Student: A tryptophan, the bulkiest of amino acids, sits in the binding site of our target, an M48 family metallopeptidase from Actinomycetota.

The target sequence is MPVDQRDRHVDNLVARVERQRSAEHIDLLDRAQTLSRRFDLPRPTSVQWSARQKLRWGSCTPSEGSIRISDRMASFPAWVIDYVLVHELAHLTEPNHSRRFHELVAAYPKAERAEGFLIAVSLGHAGDLADAPQQCVVDLQ

The starting design, a 91-residue minibinder, is SEEEDEELEEDVEELMAKLTEEQRKELASLMEEVQNAKSEEARYKAIIKLFQAWEKIVYERFPDEKKADRIFKYLMKKMFRKYLEKRKKNQ

Folding the sequences together gives this model.
């Protein structure tokens, strides 16, 4: 039994290291600030990768101007990462999925394609255990 | 809307009918890779390959990026919805 737990522990560490290496190539704050200027979105104070985001691809704390992005996305195409950034940038001023929120996100041209990608990833996950229910992907909109 | 979905379904049906045998084999192999992936990272890499193969096919057929993007989203929903339903029945 202890040997089995050690093997799972090693596998988890390897997965974390691989995600961290991918994340090192991406300056999230620079990307988010560029998107903010390009699409006239609220400006963030900080944007960080998070290993703790298991149920959502992103989240924000509007009072702090901070955004967190799941490190599971580090190897995703940049236009998917940018979609989640746009989504969270819009949440800095629009906490609900209001009409105004949707107008802000719609400024990003690849929004529908990125949604399709996230749907595929979330549905491919459904039988394994990763609880990324359909509503989590829909809630990003 | 039901009218928009009907147009997308017709477009997807036409796209599927015009796939070459080589494209069908490649897409089937990539989907099998997604289904057989042994780790989360391997599955993401397989999904990216599948997306890239579909993107190439759809972009060549539908040069309007907004239409192509809607077709991608619809195709992903359709393709993976059946997979999810099959796994729920095995629960």
């Amino acid at each position: 039994m202890p040997v089995d737990q050690r093997d799972r522990h090693v596998d988890n560490l390897v997965a974390r290291v691989e995600r961290q290496r991918s994340a090192e190539h991406i300056d999230l704050l620079d990307r988010a600030q560029t998107l903010s200027r390009r699409f006239d979105l609220p400006r963030p104070t900080s944007v960080q990768w998070s290993a703790r985001q298991k149920l959502r691809w992103g989240s924000c704390t509007p009072s702090e101007g901070s955004i967190r992005i799941s490190d599971r996305m580090a190897s995703f195409p940049a236009w998917v990462i940018d979609y989640v950034l746009v989504h969270e940038l819009a949440h800095l001023t629009e906490p609900n999925h209001s009409r105004r929120f949707h107008e802000l996100v719609a400024a990003y041209p690849k929004a529908e394609r990125a949604e399709g990608f996230l749907i595929a990833v979330s549905l491919g996950h459904a039988g394994d255990l990763a609880d990324a229910p359909q509503q989590c992907v829909v809630d990003l909109q | 809307s039901e009218e928009e979905d009907e147009e997308l379904e017709e477009d997807v049906e036409e796209l599927m009918a015009k796939l070459t045998e080589e494209q069908r084999k490649e897409l089937a192999s990539l989907m099998e890779e997604v289904q057989n992936a042994k780790s989360e990272e391997a599955r993401y890499k397989a999904i990216i390959k599948l997306f890239q193969a579909w993107e190439k096919i759809v972009y060549e057929r539908f040069p309007d990026e907004k239409k192509a993007d809607r077709i991608f989203k619809y195709l992903m929903k359709k393709m993976f919805r059946k997979y999810l339903e099959k796994r729920k029945k095995n629960q």

How do they meet?

Tutor: That tryptophan is target Trp79. Binder helices 3 and 4 lie against it and the target stretch from Glu112 to His125. All structures and binding changes here come from computer predictions, with nothing measured.

Student: True or false: Ile47Lys, in helix 3, strengthens binding.

Tutor: False; predicted binding gets weaker. Isoleucine rests on target Ala120 and Val121, whereas lysine leaves both for Leu123. That greasy patch probably suits a charged tip poorly.

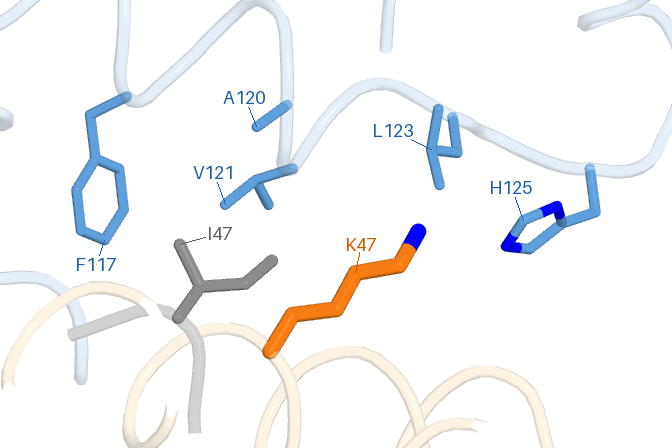
Ile47Lys near target Ala120, Val121 and Leu123, with the old side chain gray, the new one orange and target residues blue. Here and below, any dashes link polar atoms that lie close in one sampled model; the discussion ignores those that don't recur across predictions.

Student: Give me a call on Phe80Arg, in helix 4: keep, cut, or indifferent?

Tutor: Keep; predicted binding improves, making this the current lead. Phenylalanine touches target Ala120 and Leu123. Arginine lies along Ile119 and Leu123 and hydrogen-bonds to Ser122 and the Ala130 backbone, so a greasy stem with a polar tip seems to fit. Binder Arg87 also gains a salt bridge to target Asp131.

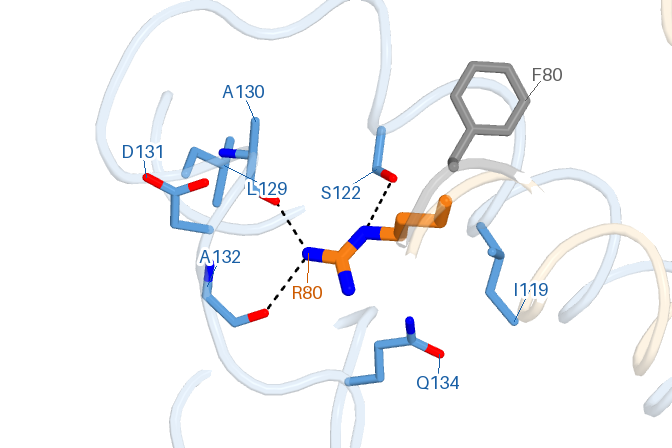
Phe80Arg near target Ile119, Ser122 and Ala130, with the old binder laid onto the new pose.

Student: Could Ile47Glu cost the binder some of its grip?

Tutor: Yes, the modelled grip loosens sharply. Glutamate keeps target Val121 and hydrogen-bonds to the Gly124 backbone, but loses Ala120. Both charges fare worse here, suggesting a need for nonpolar contact. Ile47 stays.

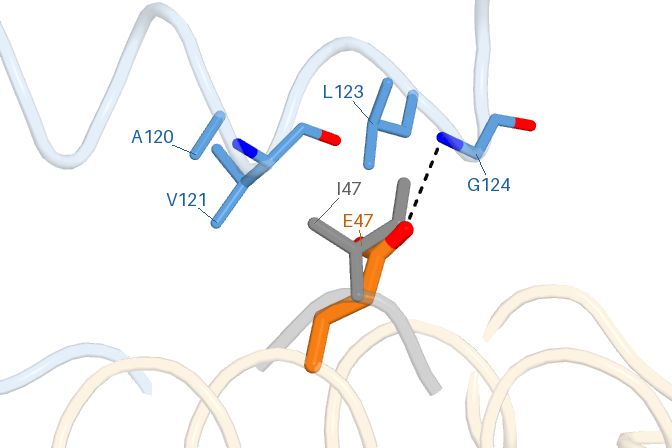
Ile47Glu beside target Ala120, Val121 and Gly124.

Student: Would Arg80Lys likely compromise the binder's hold?

Tutor: Unlikely; the predicted hold stays about the same. Lysine preserves the contacts with target Ile119, Leu123 and Ser122. The bond to Ala130 and binder Arg87's salt bridge disappear, so neither looks essential. The current lead retains arginine.

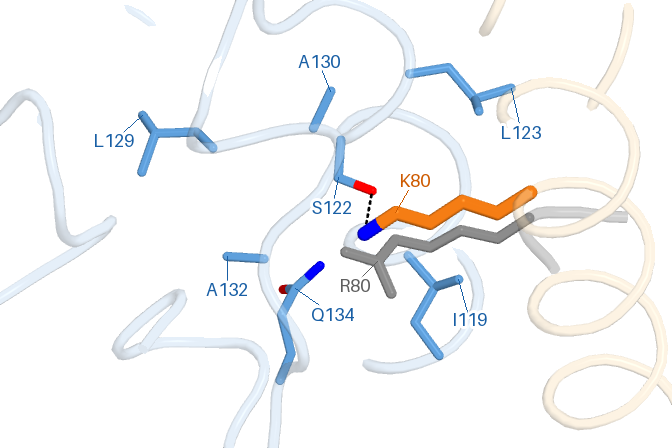
Arg80Lys among target Ile119, Ser122, Leu123 and Ala130.

Student: How does Phe51Leu/Tyr59Lys/Asp69Ser, spanning both helices, alter recognition of the target?

Tutor: Predicted recognition is essentially unchanged, so none is adopted. Leu51 keeps target Phe117 and trades Trp79 for Ala120 and Val121. Lys59 loses tyrosine's hydrogen bond to target Arg113 and brings a like charge close, while Ser69 gains a hydrogen bond to that arginine. Gains and losses may cancel.

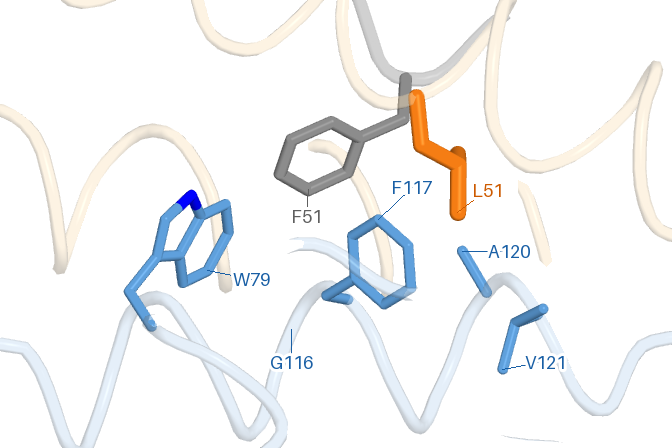
Phe51Leu near target Trp79, Phe117, Ala120 and Val121.

Student: True or false: Phe72Trp, in helix 4, strengthens binding.

Tutor: False; computed binding gets much weaker, and Phe72 stays. Phenylalanine rests on target Gly116, whose lack of a side chain lets neighbours come close. Tryptophan keeps that contact and hydrogen-bonds to the Arg113 backbone, but binder Phe51 loses target Trp79 and Phe117. The larger ring probably crowds the interface.

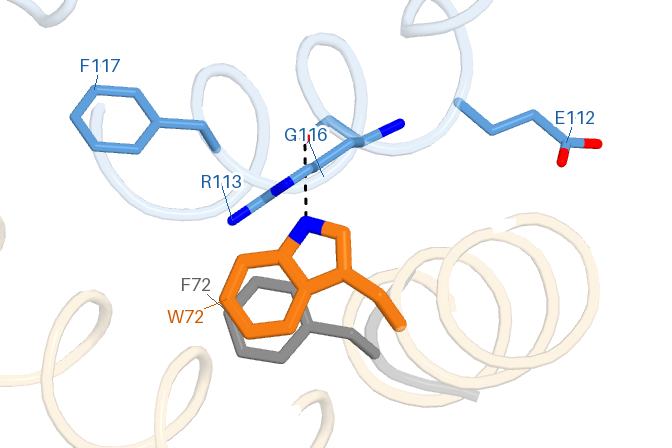
Phe72Trp against target Arg113 and Gly116.

Student: Your call on Ser39Ala, in the loop before helix 3?

Tutor: Indifferent; predicted binding is flat. Serine only grazes target Asn12 and alanine makes no lasting contact, so little seems at stake. Ser39 remains.

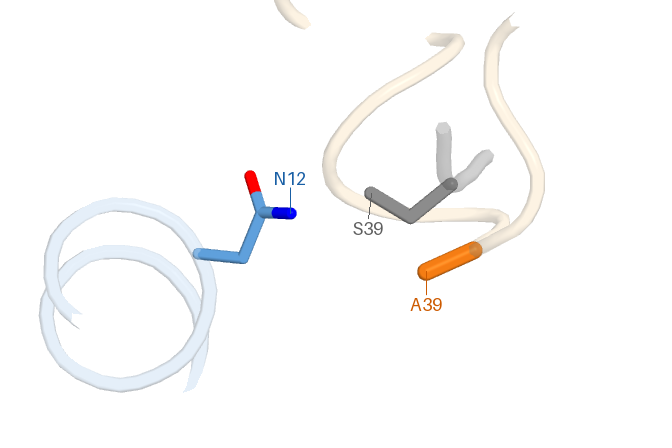
Ser39Ala near target Asn12.

Student: Could Lys38Gln, next door, cost some grip?

Tutor: No, the modelled grip stays much as before. Neither side chain holds on to the target, which may be why removing the charge matters little. It isn't adopted.

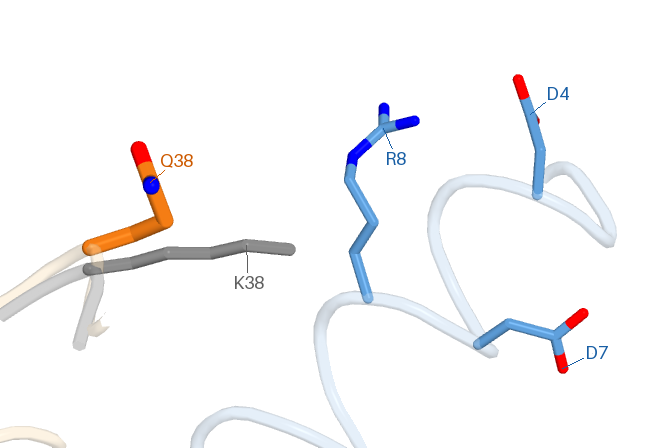
Lys38Gln with target Asp4, Asp7 and Arg8.

Student: Would Lys38His compromise the hold?

Tutor: Unlikely; the predicted hold is about the same. Histidine finds no steady partner either, so the current lead keeps Lys38.

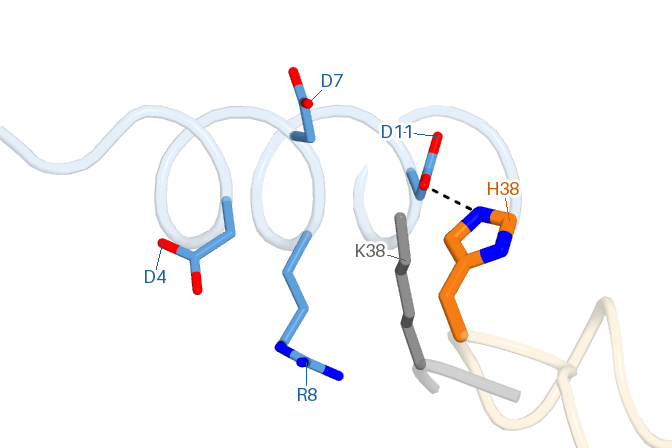
Lys38His with target Asp4, Asp7, Arg8 and Asp11.

Student: How does Met76Glu, in helix 4, alter recognition?

Tutor: Predicted recognition worsens greatly, and Met76 stays. Methionine covers target Gly116, Ile119 and Ala120. With glutamate, the binder cannot be placed reliably, so its contacts are unknown. Burying a charge on that nonpolar surface is a plausible cause.

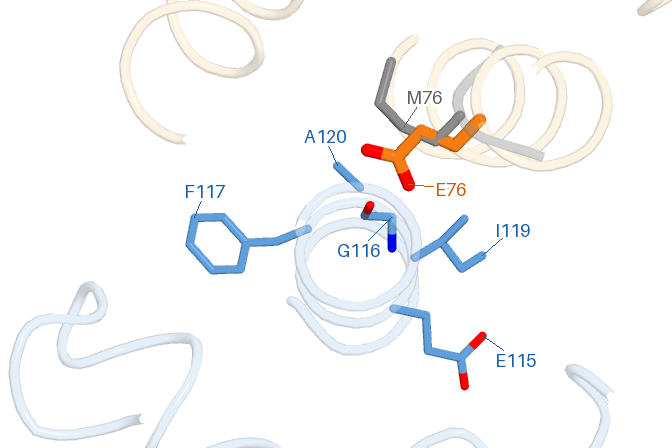
Met76Glu laid onto the earlier design's pose, near target Gly116, Ile119 and Ala120.

Student: True or false: Tyr44Trp, in helix 3, strengthens binding.

Tutor: False; predicted binding weakens. Tyrosine nestles among target Trp57, Arg72, Phe76 and Val121 and hydrogen-bonds to His125. Tryptophan touches Gly124 and His125 but gives up Arg72, Phe76 and the hydrogen bond. Tyrosine seems the better shape and remains.

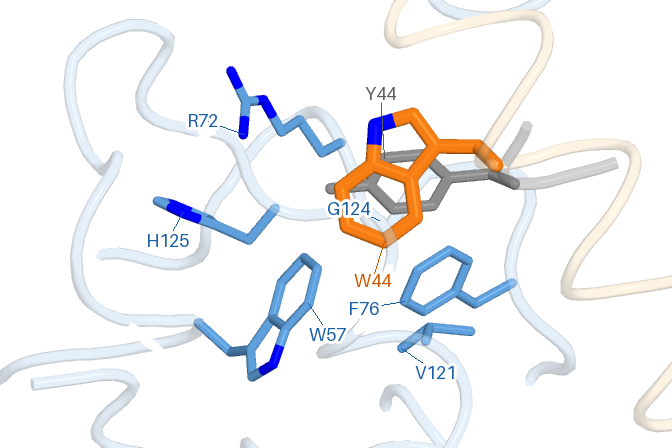
Tyr44Trp among target Trp57, Arg72, Phe76, Val121 and His125.

Student: Keep, cut, or indifferent on Ser39Glu?

Tutor: Indifferent; computed binding is flat, so serine stays. Glutamate replaces the glancing touch on target Asn12 with a like charge near Asp11. At this loop position, water may soften the repulsion.

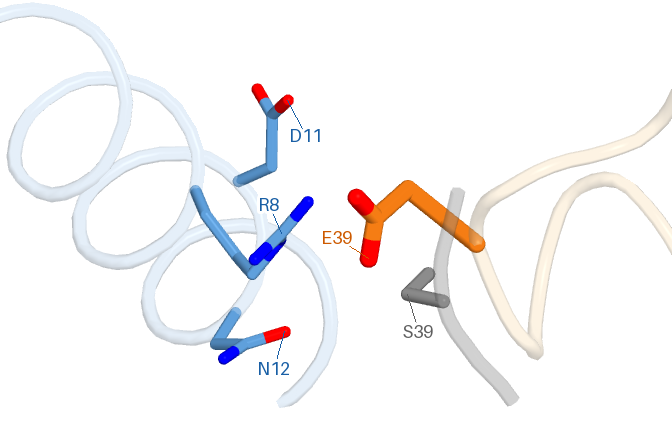
Ser39Glu near target Asp11 and Asn12.

Student: Could Glu55Pro, in helix 3, cost some grip?

Tutor: No, the predicted grip tightens, and this becomes the current lead. Glutamate's salt bridge to target Arg113 goes, and proline has no steady contact. The binder shifts: its Arg43 reaches target Leu123, Ile47 reaches Phe117, and Tyr44 hydrogen-bonds to the Ser75 backbone, while some other contacts lapse. Proline may bend the helix usefully, but the contacts alone don't explain the gain.

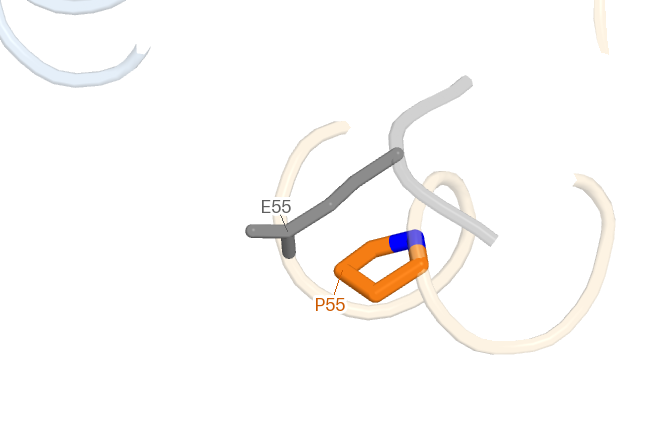
Glu55Pro, with the old binder laid onto the new pose and no target residue close enough to draw.

Student: Would Glu40Asp/Ile47Met/Phe51Ala, all in helix 3, compromise the hold?

Tutor: Unlikely; the hold is predicted to tighten, and all three join the current lead. Asp40 hydrogen-bonds to target His125, where glutamate has no steady partner. Met47 keeps isoleucine's nonpolar contacts with target Phe117, Ala120 and Val121. Ala51 still touches Trp79 and Phe117 but releases Arg113 and Gly116. Binder Tyr44 also regains target Trp57 and Val121. The helix may seat better, though no single mutation can take the credit.

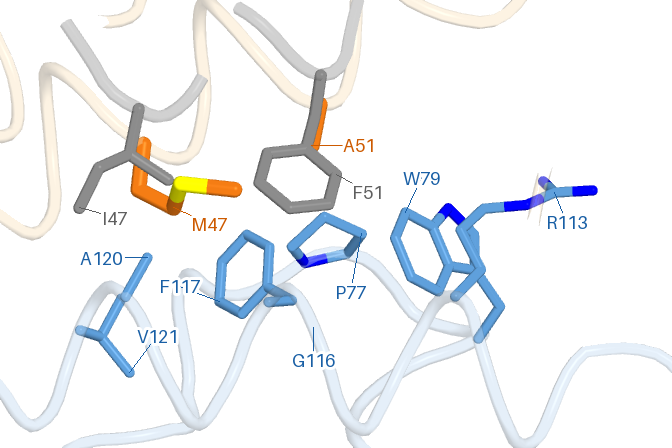
Phe51Ala and Ile47Met near target Trp79, Phe117, Ala120 and Val121.

Student: How does Glu41Gly/Tyr59Gln/Phe72Glu alter recognition?

Tutor: Predicted recognition is far worse, and all three are dropped. No trustworthy arrangement emerges. The mutations remove Glu41's salt bridge to target Arg19, Tyr59's hydrogen bond to Arg113, and Phe72's ring over Arg113 and Gly116. Glycine can also destabilise a helix, so the blame cannot be apportioned.

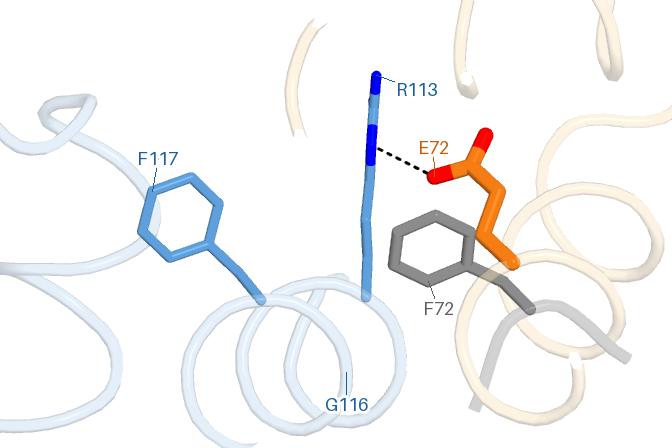
Phe72Glu near target Arg113, Gly116 and Phe117.

Student: True or false: Arg87Asn, near the end of helix 4, strengthens binding.

Tutor: False; predicted binding is essentially unchanged. Arginine now only brushes target Ala126 and Gly127, and asparagine makes no lasting contact. The position looks peripheral, and Arg87 stays.

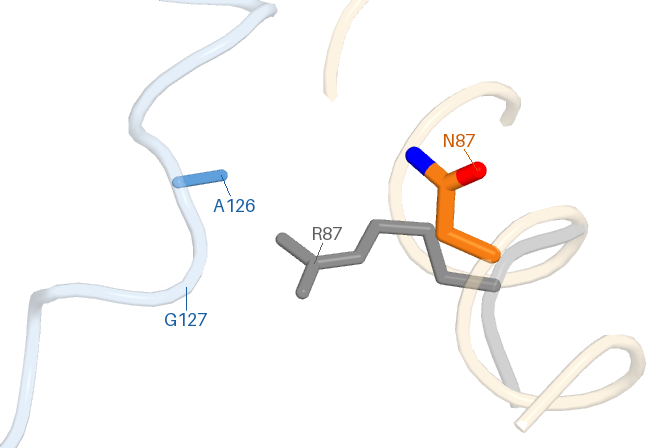
Arg87Asn near target Ala126 and Gly127.

Student: And your call on Arg70Gln, in helix 4?

Tutor: Cut; predicted binding worsens. Arginine lies against target Glu112, which glutamine scarcely reaches. The binder shifts and gains salt bridges elsewhere, but its Arg43 and Tyr44 both lose target Val121. Arginine's length and charge may help set the binder's position.

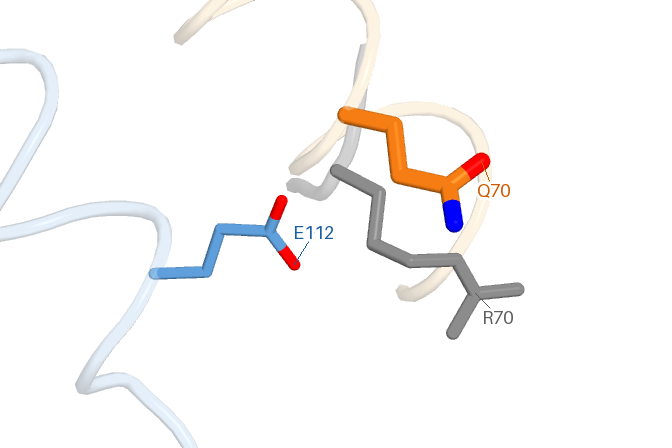
Arg70Gln beside target Glu112.

Student: Which design comes out best overall?

Tutor: The one carrying Glu40Asp/Ile47Met/Phe51Ala/Glu55Pro/Phe80Arg. Its interface is confidently modelled, and its predicted binding is far better than the starting design's.

Its sequence is SEEEDEELEEDVEELMAKLTEEQRKELASLMEEVQNAKSDEARYKAMIKLAQAWPKIVYERFPDEKKADRIFKYLMKKMRRKYLEKRKKNQ

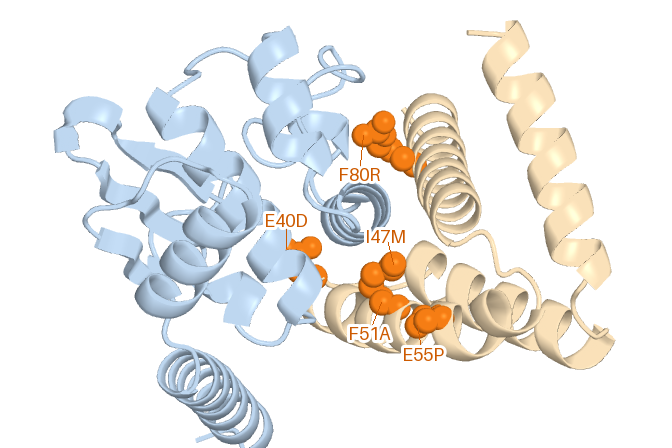
The whole final complex, with the target pale blue, the binder pale orange and side chains that differ from the start as orange spheres.

Student: So what does this target want from a binder?

Tutor: The predictions favor nonpolar cover for target Gly116, Phe117, Ile119, Ala120 and Val121, supplied by isoleucine or methionine at binder position 47, phenylalanine at 72 and methionine at 76. They favor tyrosine at 44, among target Trp57 and Phe76, and a long stem with a positive tip at 80, along target Ile119 and Leu123.

Around that core, the best model pairs binder Asp40 with target His125, Glu41 with Arg19, Tyr59 and Asp69 with Arg113, Arg70 with Glu112, and Lys73 with Glu115, though most of these are not tested alone. Proline is favored at 55, and alanine at 51 works in combination. Binder positions 38, 39 and 87 seem to matter little. The changes to avoid, on these predictions, are either charge at 47, glutamate at 76, tryptophan at 44 or 72, and glutamine at 70.